Varying a helical minibinder against a DNA-binding response regulator

The binder covers a surface of a DNA-binding response regulator where helices and loops form a hydrophobic patch, with acidic residues on one side and a lysine and a histidine on the other.

Target sequence: MRVLLVEDEQPLAGYIAAGLRKHGFAVDVAGDGQSALDKGEFTPYDVVVLDRDLPIVHGDTVCRRLAESGTSRILMLTASGAVRDRVDGLTLGADDYLGKPFAFAELVARVQALSRRSAPARPPVLRAADVTLDSSRRCAERGGRALHLTPKEFGVLEQLLAGAGDVVSAETLLEKVWDEHADPFTNAVRIAVGTLRRKLGDPALIETVTGAGYRIAARPACD

Starting binder, 64 residues: PGPAEIKMMQTTYMTAIFYLELKLEDVQDDFADHAEDPDVKFVVKRLEDMIEFLMEEYNRRFGQ

Predicted starting complex, target first:
Amino acid sequence: MRVLLVEDEQPLAGYIAAGLRKHGFAVDVAGDGQSALDKGEFTPYDVVVLDRDLPIVHGDTVCRRLAESGTSRILMLTASGAVRDRVDGLTLGADDYLGKPFAFAELVARVQALSRRSAPARPPVLRAADVTLDSSRRCAERGGRALHLTPKEFGVLEQLLAGAGDVVSAETLLEKVWDEHADPFTNAVRIAVGTLRRKLGDPALIETVTGAGYRIAARPACD
Amino acid sequence: PGPAEIKMMQTTYMTAIFYLELKLEDVQDDFADHAEDPDVKFVVKRLEDMIEFLMEEYNRRFGQ
Repeated sequence: MRVLLVEDEQPLAGYIAAGLRKHGFAVDVAGDGQSALDKGEFTPYDVVVLDRDLPIVHGDTVCRRLAESGTSRILMLTASGAVRDRVDGLTLGADDYLGKPFAFAELVARVQALSRRSAPARPPVLRAADVTLDSSRRCAERGGRALHLTPKEFGVLEQLLAGAGDVVSAETLLEKVWDEHADPFTNAVRIAVGTLRRKLGDPALIETVTGAGYRIAARPACD
Repeated sequence: PGPAEIKMMQTTYMTAIFYLELKLEDVQDDFADHAEDPDVKFVVKRLEDMIEFLMEEYNRRFGQ
């Protein structure tokens, strides 16, 4: 899950980004509207979290231009939850809005809901074999045993389960689970998969498809 | 106060709220195996109460 956070106030942007990353999102931060437009042109973000009150290039302008591209879902953060602010946001092409003040859990829930709309094959609860993953509650189990996963490990498992037995490339995992600071030549994906294999235990579920990526082998219903 | 000063005050509240929410998550993560410890419960409750207070103050000052 790749998120662009557009927020000009650095301590606040830092705290929001840290919190979203703890919940398994890969987060890039734009401190102004022009940076947001530039990043949005080069990266297919699943969700953009956009503060309406940006200096210089206003959040309304950023929202309109990103909505015209149609590649990302937009959650607009507004100064209030008033009916007029919601109507204005919908007119600008936002997909959802969130009035201040808001709980961090509410922000996470709305970002998760928008990302599911962008990934039509992924239900709120993902299953393969005896593994279940609840994206909304950020929990996973194998055969009823709770899995204690880091945010990156959770994100990898989520992507493999969402792949529904298809191969998920290392490049896709890097883009969806890691942020803009990830070195594309890193071993981070391989290390995370290795640790996830250990935590999943036996029988092995994650298959390496040499030269292509990883999958969780779900046997077809031929059995 | 002008629009810029109102935004600065609103941002200050949101920054404090999110700082406290991150601290709450850190406590819950660091002490996940000790969630029933009375000292852990006390810290969690205090952080939750501080967050609630700040949200109520935000609405009182800037809400309609």

The structures and binding effects described here may be plausible, but all are computed, not measured. Each variant is made from the best design so far and compared with it, and mutated positions always belong to the binder.

The first variant combines Q to F at position 10, in the first helix, with Y to Q at position 58, in the second. Q10 grazes target A79, while Y58 rests against target K100 and P101. The pair is likely a setback for predicted binding. No reliable pose emerges, so although losing the tyrosine's packing could matter, neither mutation can be singled out.

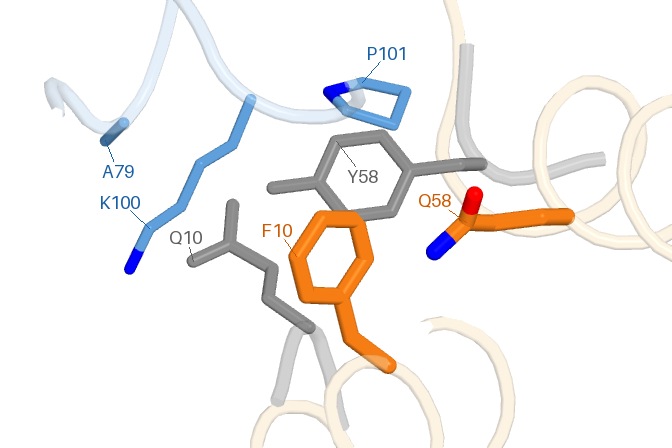
Y to Q at position 58 and Q to F at position 10, with old side chains gray, new ones orange, and target A79, K100 and P101 blue. Dashes in these pictures mark polar contacts in a single prediction; some don't hold up in repeat predictions, and the text doesn't count them.

D to G at position 29 replaces an aspartate that forms a salt bridge with target K22. The prediction reads as affinity-neutral. Glycine makes no lasting contact, and binder K7 loses its packing against target D53. The bridge seems dispensable, perhaps because binder D26 also pairs with that lysine.

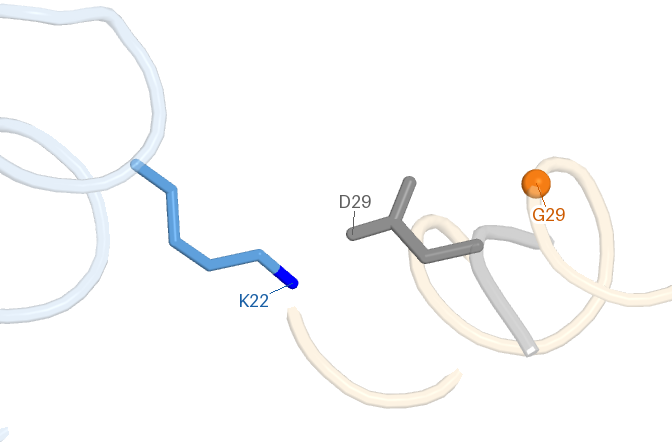
D to G at position 29, beside target K22.

F to N at position 18 comes with M to E at position 55. F18 nestles among target L12, I16, F102, F104 and L107, and M55 touches target P101 and A103. Modelled binding moves sharply downward. The binder cannot be placed with confidence, but polar side chains probably suit this greasy surface poorly, and either or both could be responsible.

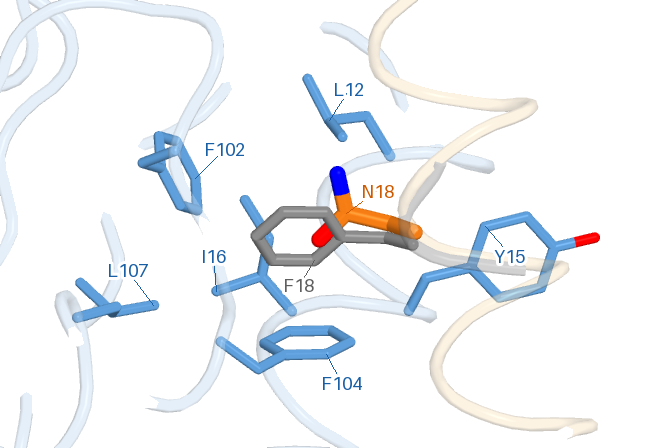
F to N at position 18, with target L12, Y15, I16, F102, F104 and L107.

T to Y at position 15 changes a threonine lying against target P11 and Y15. This is expected to be a setback. There is no trustworthy pose to inspect, though the ring may be too large for the space.

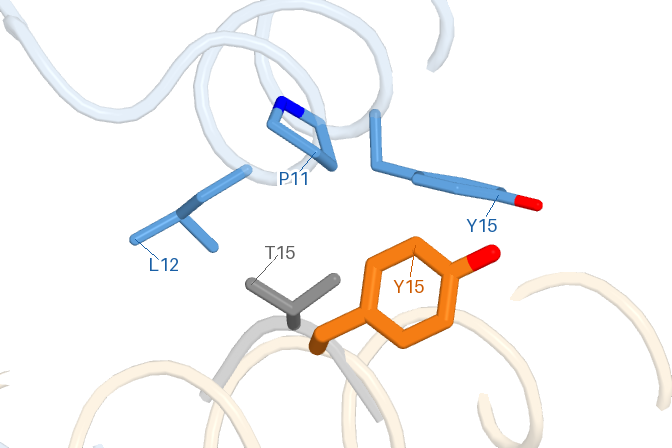
T to Y at position 15, near target P11, L12 and Y15.

E to D at position 25 shortens a side chain that hydrogen-bonds to target H23 and leans on it and on target F104. The computed effect is neutral. Aspartate only brushes target K22 and H23, suggesting that glutamate's longer reach adds little.

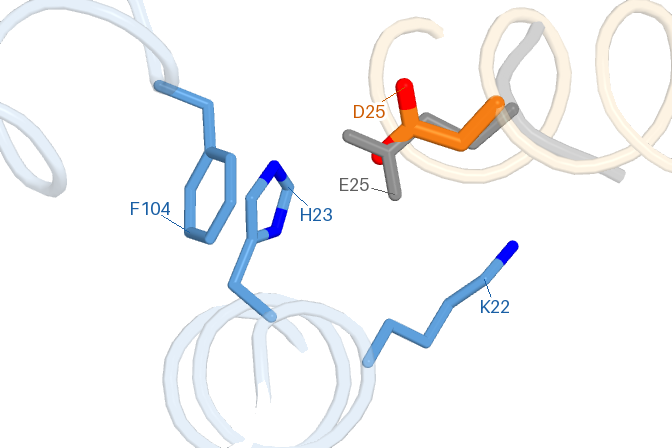
E to D at position 25, with target K22, H23 and F104.

F to L at position 18 removes the aromatic ring seated in the hydrophobic patch. Predicted binding moves neither up nor down. Leucine touches target Y15, I16 and F104, so a smaller nonpolar side chain can apparently serve here.

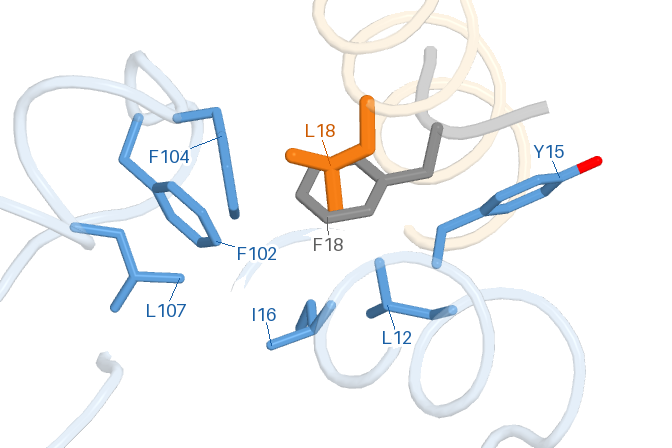
F to L at position 18, among target L12, Y15, I16, F102, F104 and L107.

Y to M at position 19 is paired with D to E at position 29. Y19 lies against target Y15, and D29 pairs with target K22. In the model, this is likely a wash. Both new residues preserve those interactions, which may explain the tie, although binder K7 stops packing against target D53.

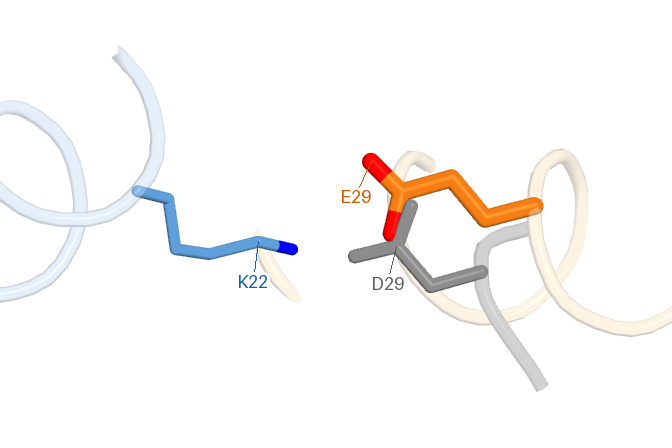
D to E at position 29, beside target K22.

A to D at position 35 alters a loop residue with no persistent target contact. The mutation is predicted to be affinity-neutral. Aspartate also stays clear of the target, presumably too distant for its charge to matter. The starting binder remains the best design so far.

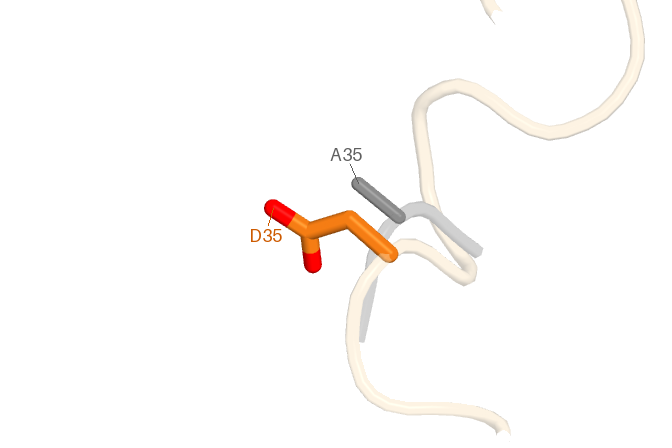
A to D at position 35, with no target residue near enough to show.

E to S at position 21 replaces a first-helix glutamate that touches target F104 and hydrogen-bonds to its backbone. Per the model, binding moves upward, and the mutation is carried forward. Serine keeps the packing without the hydrogen bond in this structure, and binder K7 loses its packing against target D53. These contacts do not explain the gain, though a small uncharged residue may be easier to bury beside phenylalanine.

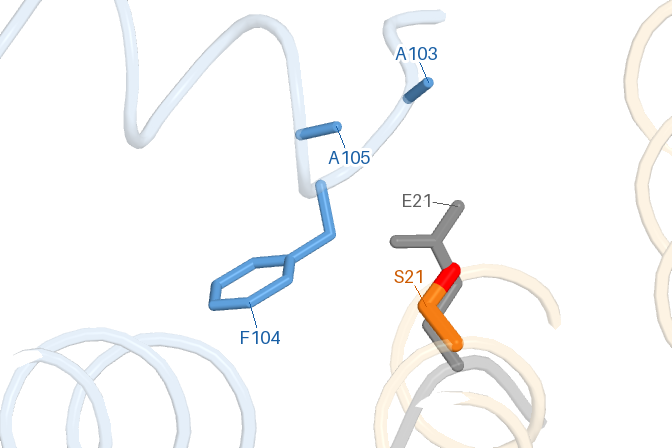
E to S at position 21, near target A103, F104 and A105.

K to W at position 7 changes a lysine, early in the first helix, that forms a salt bridge with target D8 and a hydrogen bond to the backbone of target D53. The predicted result is a setback. Tryptophan merely rests against target E9, and probably lacks the charge this acidic region favors.

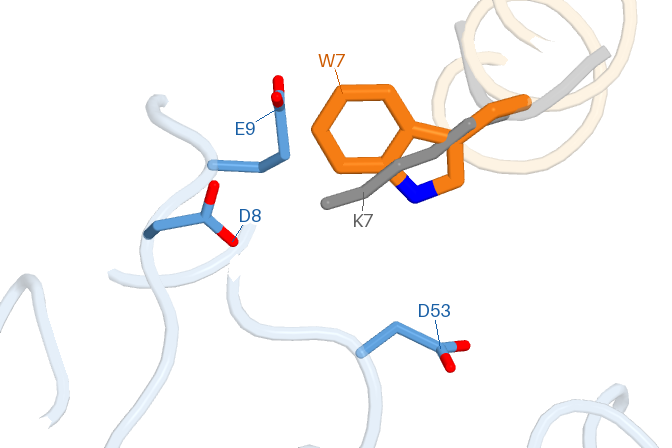
K to W at position 7, with target D8, E9 and D53.

K to R at position 7 offers those same target partners a different basic residue. Computed affinity is about unchanged. Arginine forms salt bridges with target E7, D8, E9 and D51 and keeps the backbone bond to D53. Having a positive charge may matter more than adding bridges.

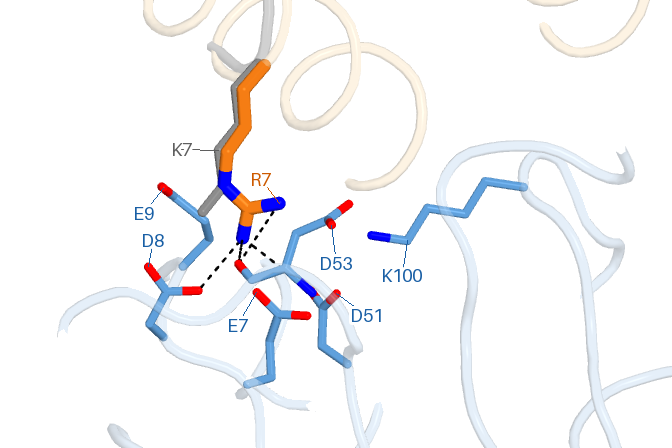
K to R at position 7, with target E7, D8, E9, D51, D53 and K100.

K to A at position 7 joins D to T at position 26, replacing residues that pair with target D8 and K22, respectively. Modelled binding moves downward. Alanine has no stable contact, while threonine hydrogen-bonds to target K22. Losing the lysine's charge would fit the tryptophan result, but this variant cannot separate the two mutations.

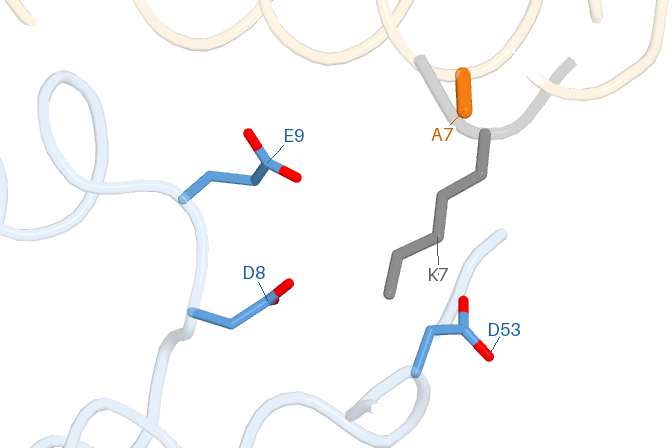
K to A at position 7, with target D8, E9 and D53.

F to I at position 18 replaces a ring now touching target L12, Y15, I16, F102, F104 and L107. This is likely an improvement in predicted binding, and it is kept alongside S21. Isoleucine retains all those partners except L107. Since leucine only tied, branching near the backbone may fit better, although leucine was tried before position 21 changed.

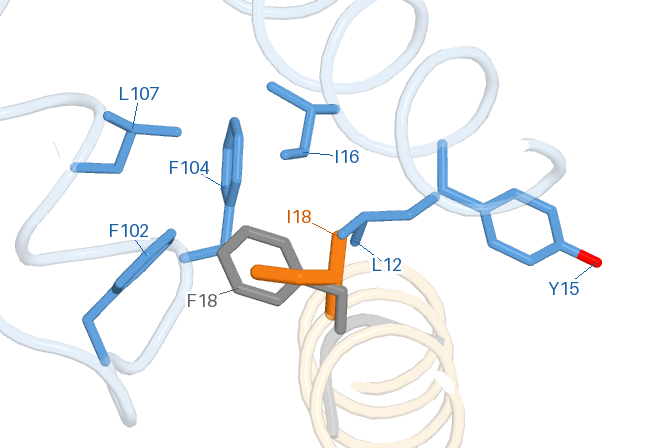
F to I at position 18, among target L12, Y15, I16, F102, F104 and L107.

K to R at position 7 is tried on this updated design, where lysine pairs with target D8 and E9. The prediction is again affinity-neutral, so lysine stays. Arginine bridges to target E7, D8 and D51 but approaches target K100, whose like charge may offset any benefit.

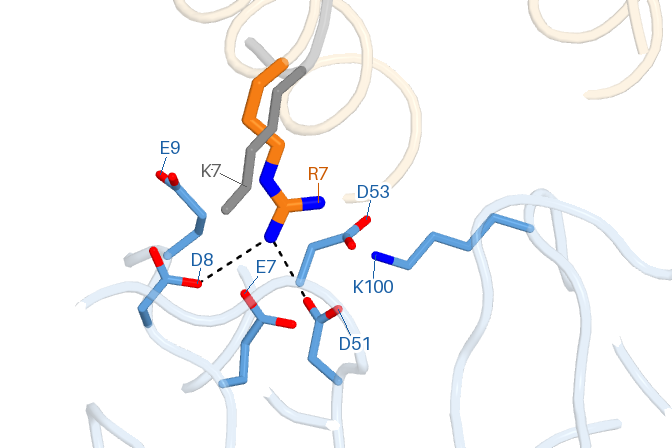
K to R at position 7 in the design carrying I18, with target E7, D8, E9, D51, D53 and K100.

D to Q at position 26 accompanies G to N at position 63. D26 forms a salt bridge with target K22, while G63, in the binder's tail, has no regular partner. Predicted binding moves upward, and both mutations are kept. Q26 only skims target K22, and N63 hydrogen-bonds to the backbone of target K100. That bond could help, but neither mutation is tested alone.

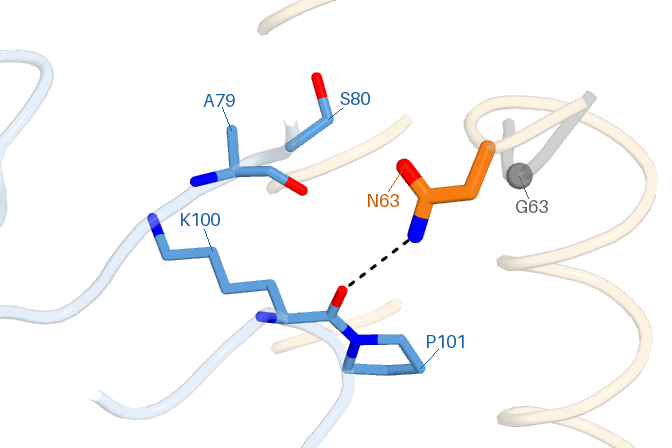
G to N at position 63, near target A79, S80, K100 and P101.

E to R at position 25 reverses the charge of a residue that touches and hydrogen-bonds to target H23. This is expected to be a setback. Arginine keeps both interactions, so the contacts leave the loss unexplained, though a positive charge near target K22 may be unwelcome.

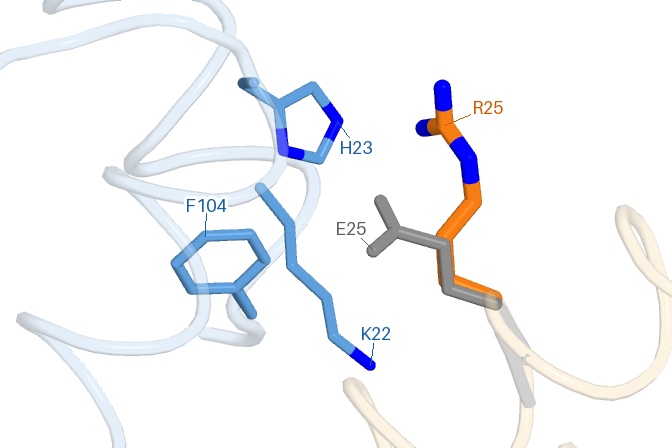
E to R at position 25, with target K22, H23 and F104.

The best design overall carries F to I at position 18, E to S at position 21, D to Q at position 26 and G to N at position 63. It is predicted to bind far better than the start, with a confidently modelled interface.

Final sequence: PGPAEIKMMQTTYMTAIIYLSLKLEQVQDDFADHAEDPDVKFVVKRLEDMIEFLMEEYNRRFNQ

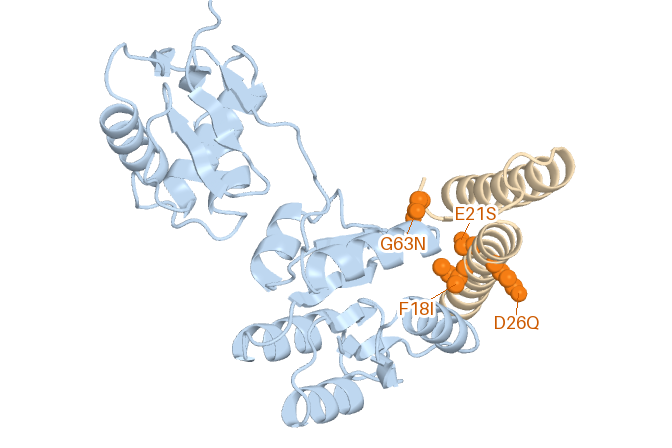
The final complex, with the target pale blue, the binder pale orange and side chains that differ from the start as orange spheres.

The predictions favor a nonpolar center on the binder's first helix, where M14, I18 and L22 cover the patch around target L12, Y15, I16, F102 and F104. Isoleucine fares best at position 18. Nearby, compact side chains are preferred: threonine over tyrosine at position 15, and serine over glutamate at position 21, where it hydrogen-bonds to the backbone of target F104 in the final model. Position 7 calls for lysine or arginine facing the acidic residues around target D8. Binder M55, Y58 and N59 cover target P101, and N63, favored together with Q26, reaches the adjacent backbone.

Individual salt bridges to target K22 appear optional. The predictions argue against removing the positive charge at position 7 or placing arginine at position 25 and, on the evidence of paired mutations only, against trading the packing residues at positions 18, 55 and 58 for strongly polar ones.